# Minibinder variants against archaeal adenosylmethionine decarboxylase

The target was adenosylmethionine decarboxylase from Archaea.

Target sequence: MKSMRPMSSTSDGKGLIPRGFHVHVDCVGYIPPATDDHSWILELMREAVRNSHAREVHAHVVPFDGSVSPPGFAAVVLIDESHVTAHCYSDRGLLAIDAFTCGKTKPENIIDYLLQSLLAKIPTLQVVNRNHTARFLHDYSIESS

Starting binder: MITRHELVEIMLPGFLEDSEINFKSMQKVAGEPATPAAVEKFMAQDRQIAQEILDEIDAEDAS

Co-folded model of the target and the binder:
């Protein structure tokens, strides 16, 4: 059933922003496998992007020492029109990963690559939530712009 | 010809929207409330990350 009727298909400034898909995963039981886990995670994210054939624009990770944010990290790989992120609060064993992609790259290919490697390296890690969402709201002048 | 700075600016609304969704989901999994103050603190963190990326790009392009 095609329920998504666009208001207009003129594809001007409002309709030009690519529509895509988002996968979000919450994990518990995260234990840092090394002191520099933030760097290892970022490199794994970059590897997942290369494996998906998405084009990396920039990669960045910030470790948190607990002074402002709880101990952990935030990692971002920007890809063409999209992103891959990982957010971690190590003291709570929490890891959230997400990928939003447009075009031909499927975000689940990035996420599944990450999860396979993470679950192999971190035996205590457990996926407790996973969502796959079609995104059409991104293409407009509502507050999300 | 769009610059890398402009490209990141175009990405920011989607990145920040997903950051907020991710945080609220993490709080639910942790059994913690996603109060407006907690959300603001988390979002300020991801906005700072975006700014650091822009600063890195600008520094590279200026050299």
């Amino acid at each position: 059933m095609k329920s998504m009727r666009p208001m207009s298909s003129t594809s001007d400034g409002k309709g030009l922003i690519p529509r895509g898909f988002h996968v979000h995963v919450d994990c518990v039981g995260y234990i840092p496998p090394a002191t520099d886990d933030h760097s290892w995670i970022l490199e794994l994210m970059r590897e997942a992007v290369r494996n998906s054939h998405a084009r990396e624009v920039h990669a960045h990770v910030v470790p948190f020492d607990g002074s402002v944010s709880p101990p952990g990290f935030a990692a971002v790989v920007l890809i063409d029109e999209s992103h891959v992120t990982a957010h971690c609060y190590s003291d709570r064993g929490l890891l959230a990963i997400d990928a939003f992609t447009c075009g031909k790259t499927k975000p689940e290919n990035i996420i599944d690559y990450l999860l396979q490697s993470l679950l192999a390296k971190i035996p205590t890690l457990q996926v407790v939530n996973r969502n796959h969402t079609a995104r059409f709201l991104h293409d407009y002048s509502i507050e999300s712009s | 010809m769009i610059t890398r700075h402009e490209l990141v600016e175009i990405m920011l609304p989607g990145f920040l929207e997903d950051s907020e969704i991710n945080f609220k989901s993490m709080q639910k999994v942790a059994g913690e409330p996603a109060t407006p103050a907690a959300v603001e603190k988390f979002m300020a963190q991801d906005r700072q990350i975006a700014q650091e990326i822009l600063d890195e790009i600008d520094a590279e392009d200026a050299s």

All structures and effects described here came from computation, not from experiment.

## Helix 2 and the target's strands

The first step put E52Y into helix 2 of the binder, and predicted affinity decreased sharply. The glutamate had hydrogen-bonded to target H60, whereas tyrosine only rested against it, so aromatic packing seemed a poor replacement for that bond. The starting design remained the template, meaning the best design so far, on which each step was built.

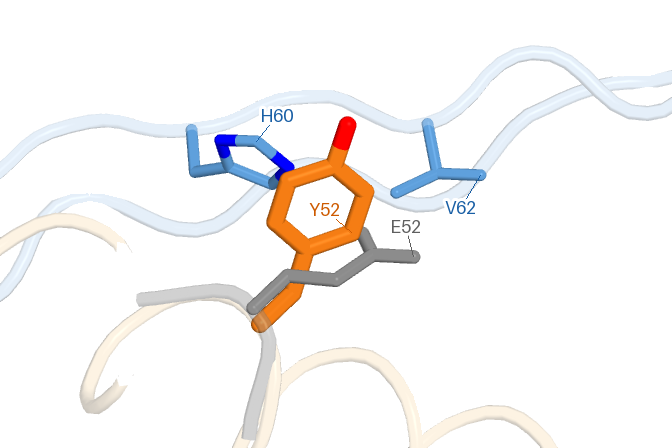
E52Y beside target H60 and V62, with the old side chain in gray, the new one in orange and target residues in blue. Each close-up shows one of several predicted models, with close polar atoms joined by dashes; the text follows the consensus of the predictions, so the two can differ.

With I49G, the modelled interface deteriorated. Isoleucine had packed against target V62, which glycine hardly reached. Removing the side chain probably left a gap and may have loosened helix 2, although several helix 1 contacts shifted too.

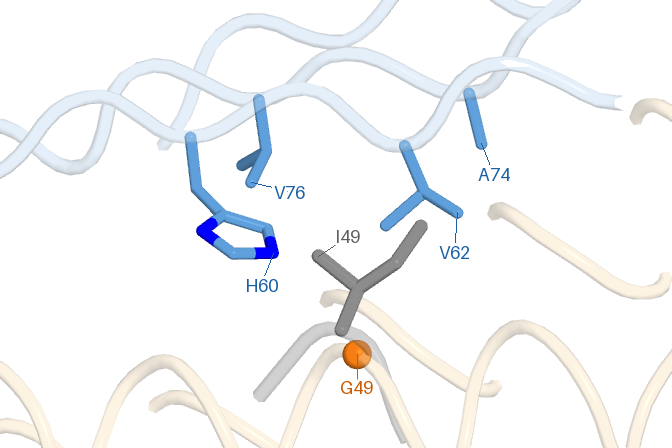
I49G with target H60, V62, A74 and V76.

F42S/E60S, both in helix 2, had a strongly negative predicted effect. Binder F42 had lain against target H87, while serine merely grazed target Y89. Position 60 gave up only a marginal contact with target H58. Loss of the aromatic ring was the likelier cause, but neither substitution was tested alone.

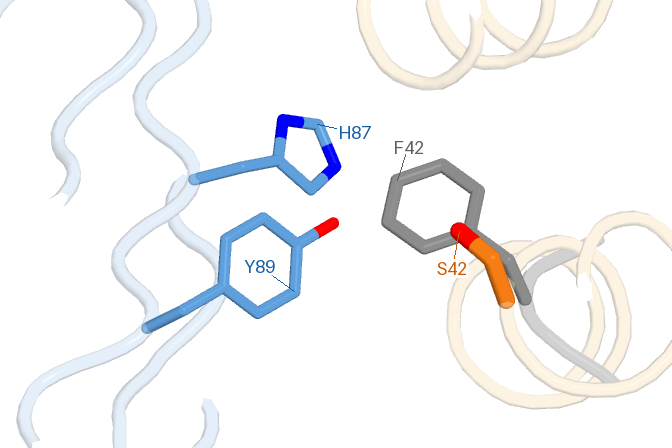
F42S with target H87 and Y89.

## Along helix 1

N22H left predicted affinity about the same, and the template was retained. Asparagine had hydrogen-bonded to target H24 and D98. Histidine bonded to H87 and D98 and spread across target T85, A86, A96 and I97, yet the broader footprint brought no net benefit.

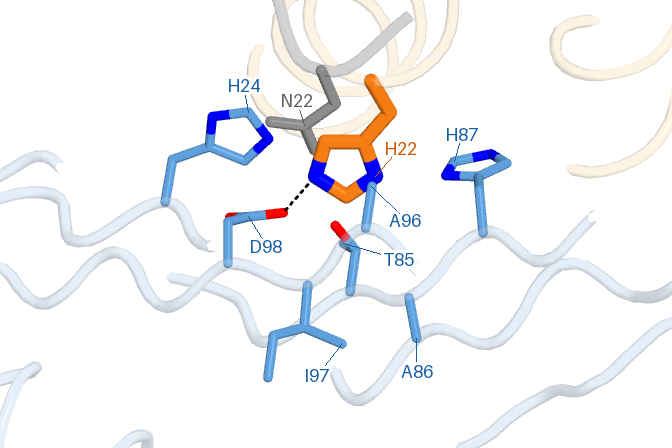
N22H among target H24, T85, H87, A96 and D98.

M11I made the modelled interaction stronger, and this variant became the template. Methionine had touched target L78, D80 and E81, and isoleucine kept L78 and E81. Elsewhere, binder I2 gained contact with target V57, while binder V8 lost its hold on L78. A compact, less flexible side chain may have suited this spot, though the contacts alone did not explain the gain.

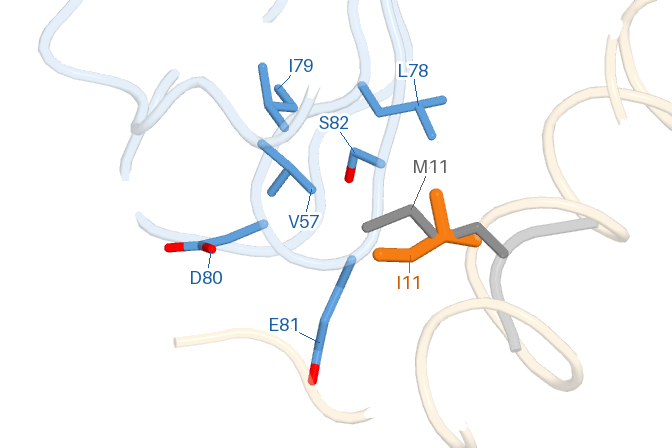
M11I with target V57 and the stretch from L78 to S82.

## The H58/H60 patch and the flanks of helix 1

The helix 2 pair I53P/E56D was inferior to the new template by the score. Binder I53 had packed against target H58, H60 and V76, and binder E56 had hydrogen-bonded to both histidines. Neither replacement held a stable contact. Proline tends to disrupt helices and aspartate has less reach than glutamate, so either could have contributed.

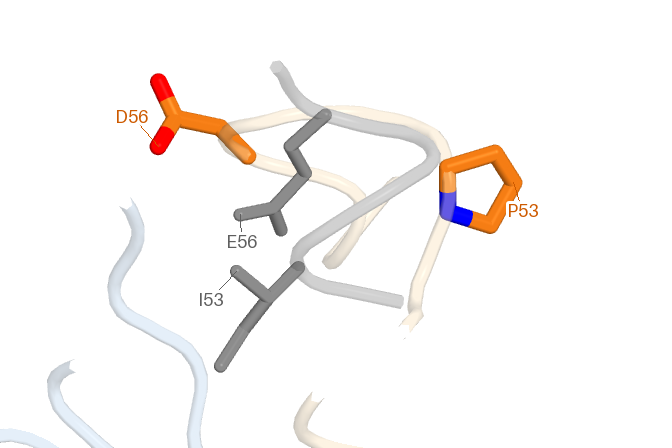
I53P/E56D, with the earlier binder superimposed on the new pose.

After L12F in helix 1, predicted affinity decreased. Leucine and phenylalanine both only brushed target L78, so the direct contacts offered no clear explanation.

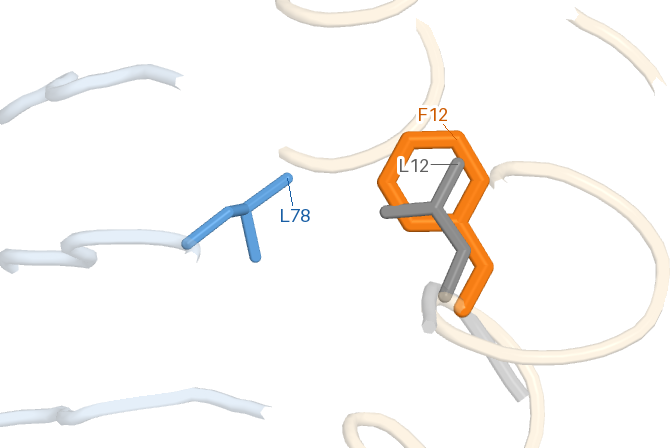
L12F next to target L78.

V29I, near the end of helix 1, weakened the modelled interaction. Both side chains sat against target D26 and V128, but binder S25 lost its hydrogen bond to target N129, and binder A30 lost contact with target L94. The extra carbon may have nudged these neighbours out of place.

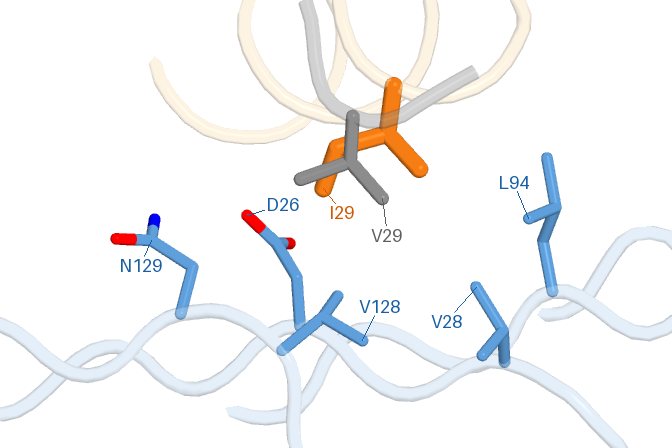
V29I with target D26, V28, L94, V128 and N129.

For E56T, the predicted effect was negative. Threonine still touched target H58 but made neither of the glutamate's hydrogen bonds to H58 and H60. This single substitution suggested that the histidine pair favored a carboxylate on a long side chain.

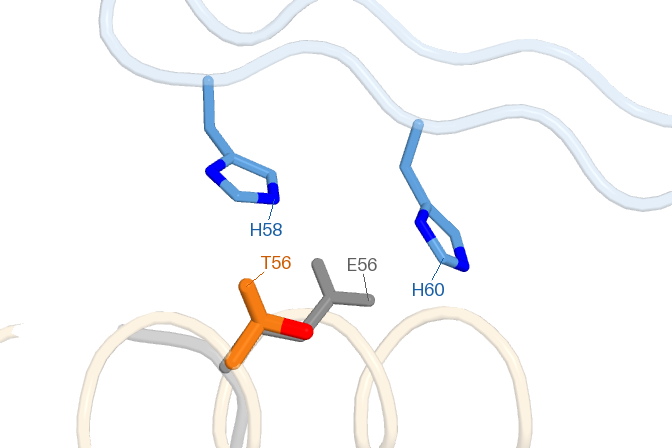
E56T facing target H58 and H60.

## The ends and middle of helix 1

With V8A/A30L, the modelled interface improved, and both substitutions were carried forward. Binder A30 had reached only target L94, whereas leucine also covered Y89 and R92. Position 8 went from no lasting contact to a faint one with target L78. Nearby, binder R4 gained a hydrogen bond to the backbone of target V57, and binder L12 settled against L78. Fuller nonpolar packing at position 30 was a plausible cause, but the step did not separate the two substitutions.

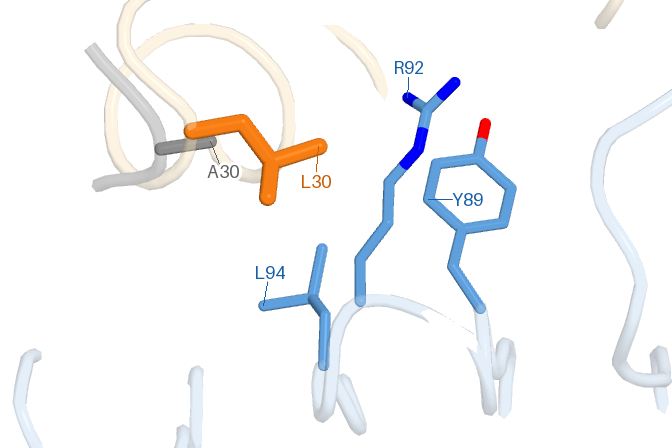
A30L with target Y89, R92 and L94.

Predicted affinity increased with N22V, which joined the template. In this background, asparagine had both touched and hydrogen-bonded to target D98. Valine kept the packing without the bond, so no new contact accounted for the result. Perhaps a small nonpolar group cost less to shield from water than asparagine or the histidine tried earlier.

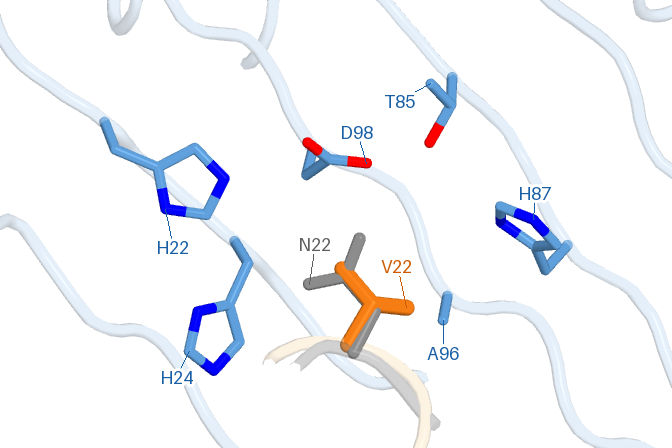
N22V among target H22, H24, T85, H87, A96 and D98.

L12I was level with the template by the score and was not kept. Leucine's packing against target L78 faded to a light touch, while binder I53 picked up contact with L78, possibly compensating.

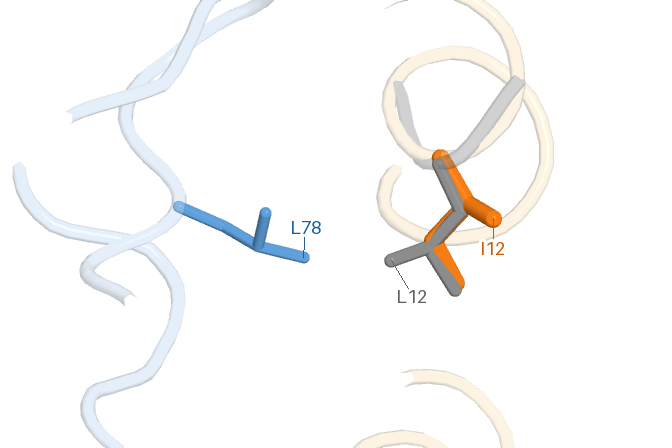
L12I next to target L78.

## The central faces of both helices

G14Q/I49R changed one residue in each helix, and the modelled interaction got weaker. Glycine had skimmed target H83, while glutamine reached target F100. Arginine kept the isoleucine's contact with target V62 and added H60 and A74. However, binder D18 lost its hydrogen bond to H83, and binder Q45 and D46 lost packing against target F64 and H87, respectively. One or both larger side chains may have disturbed the surrounding fit.

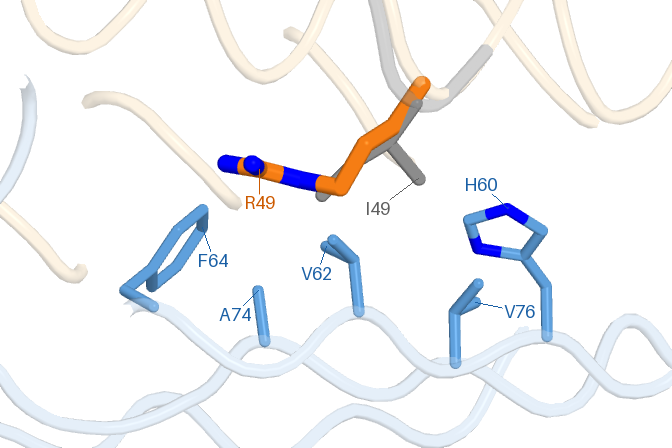
I49R with target H60, V62, F64, A74 and V76.

The predicted effect of D46E in helix 2 was neutral, so aspartate stayed. Both acids lay against target H87 and hydrogen-bonded to it, suggesting that either length could place the carboxylate.

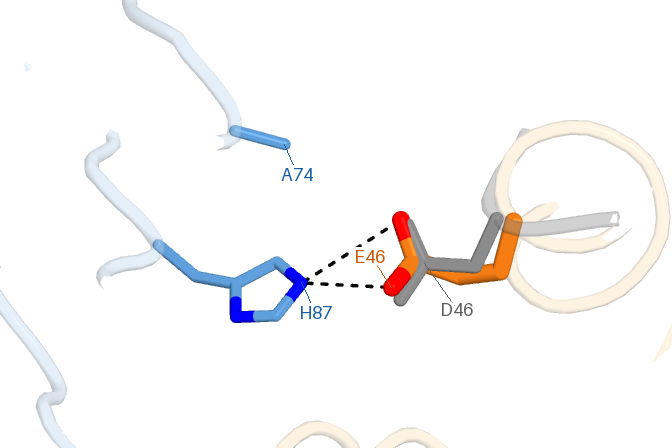
D46E with target A74 and H87.

When L12Y/F15Q went into helix 1, the modelled interface deteriorated severely. In the template, L12 had met target L78, and F15 had covered target V76, H83 and T85. The variant could not be placed reliably on the target, so its contacts were unknown. Trading a central aromatic ring for a polar amide probably hurt, but tyrosine could have too, given the result for L12F.

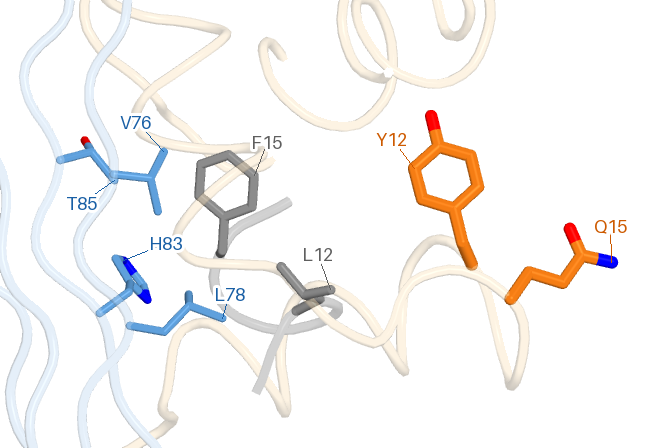
L12Y/F15Q superimposed on the template's pose, with target V76, L78, H83 and T85.

## Around the V57–V62 strand

F23V/E56Y was far inferior by the score. Position 23 in helix 1 made only glancing contact with target Y89 before and after. Tyrosine at 56 leaned on target H58 without the glutamate's hydrogen bonds to H58 and H60, and binder R4, S25 and K41 also lost hydrogen bonds. This agreed with E56T, although a contribution from F23V could not be excluded.

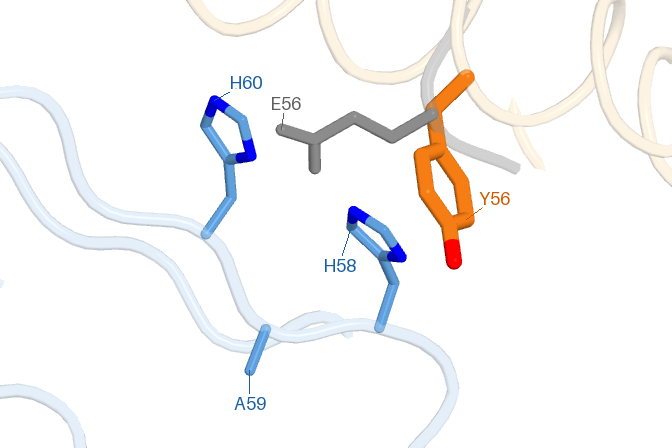
E56Y with target H58, A59 and H60.

L7V, early in helix 1, left the modelled interaction essentially unchanged and was not adopted. Valine scarcely reached target V57, where leucine had packed, but binder R4 gained packing there and may have made up the difference.

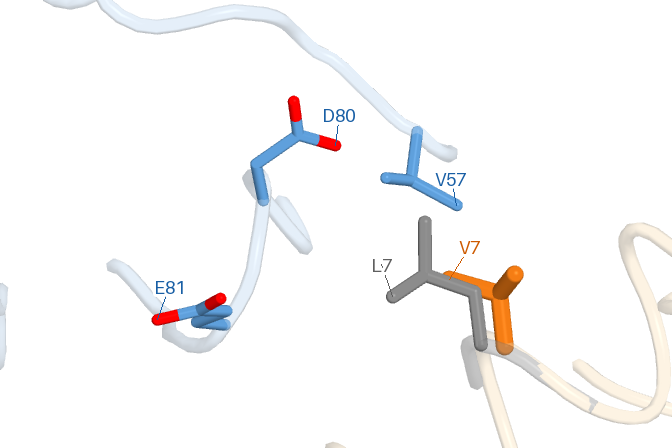
L7V with target V57, D80 and E81.

With I49V, predicted affinity held steady, and the template kept isoleucine. Both residues packed against target V62. Taken with I49G, this suggested that a small branched side chain was enough.

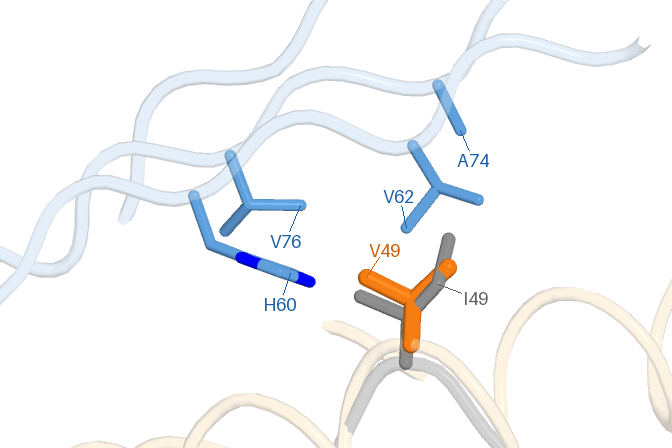
I49V with target H60, V62, A74 and V76.

## The whole interface

The best design carried V8A/M11I/N22V/A30L, and its predicted affinity was far higher than that of the start. Its interface was modelled with confidence.

Final binder: MITRHELAEIILPGFLEDSEIVFKSMQKVLGEPATPAAVEKFMAQDRQIAQEILDEIDAEDAS

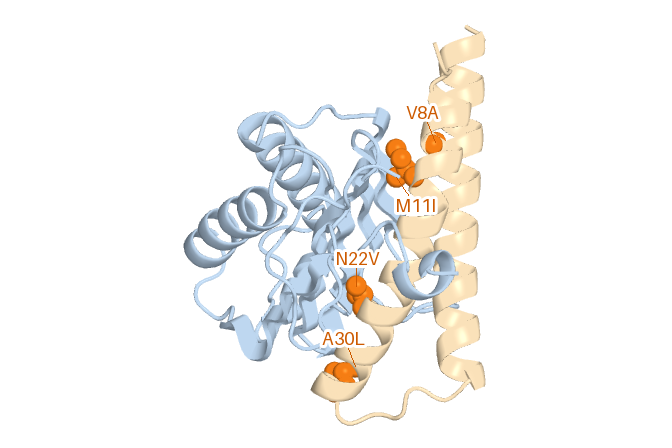
The final complex, with the target in pale blue, the binder in pale orange and side chains that differ from the start as orange spheres.

On helix 1, the predictions favored nonpolar side chains of closely matched size: isoleucine at 11 against target L78, valine at 22 beside target D98, and valine rather than isoleucine at 29. Leucine at 30, over target Y89, R92 and L94, was favored together with alanine at 8. Binder D18, S25 and M26 also lined the interface but were never varied.

On helix 2, they favored glutamates at 52 and 56 to hydrogen-bond with the target's H58/H60 patch, and isoleucine or valine at 49 against target V62. Binder F15, F42 and I53 also appeared to carry important packing, though that evidence came only from paired substitutions. Conservative changes were tolerated at binder positions 7, 12 and 46.

The predictions argued against giving up the glutamates' hydrogen bonds, putting an aromatic ring at 12 or stripping position 49 to glycine. Less directly, they disfavored proline at 53, polar replacements for F15 and F42, and enlarging 14 and 49 together. Touching more target residues did not by itself raise predicted affinity.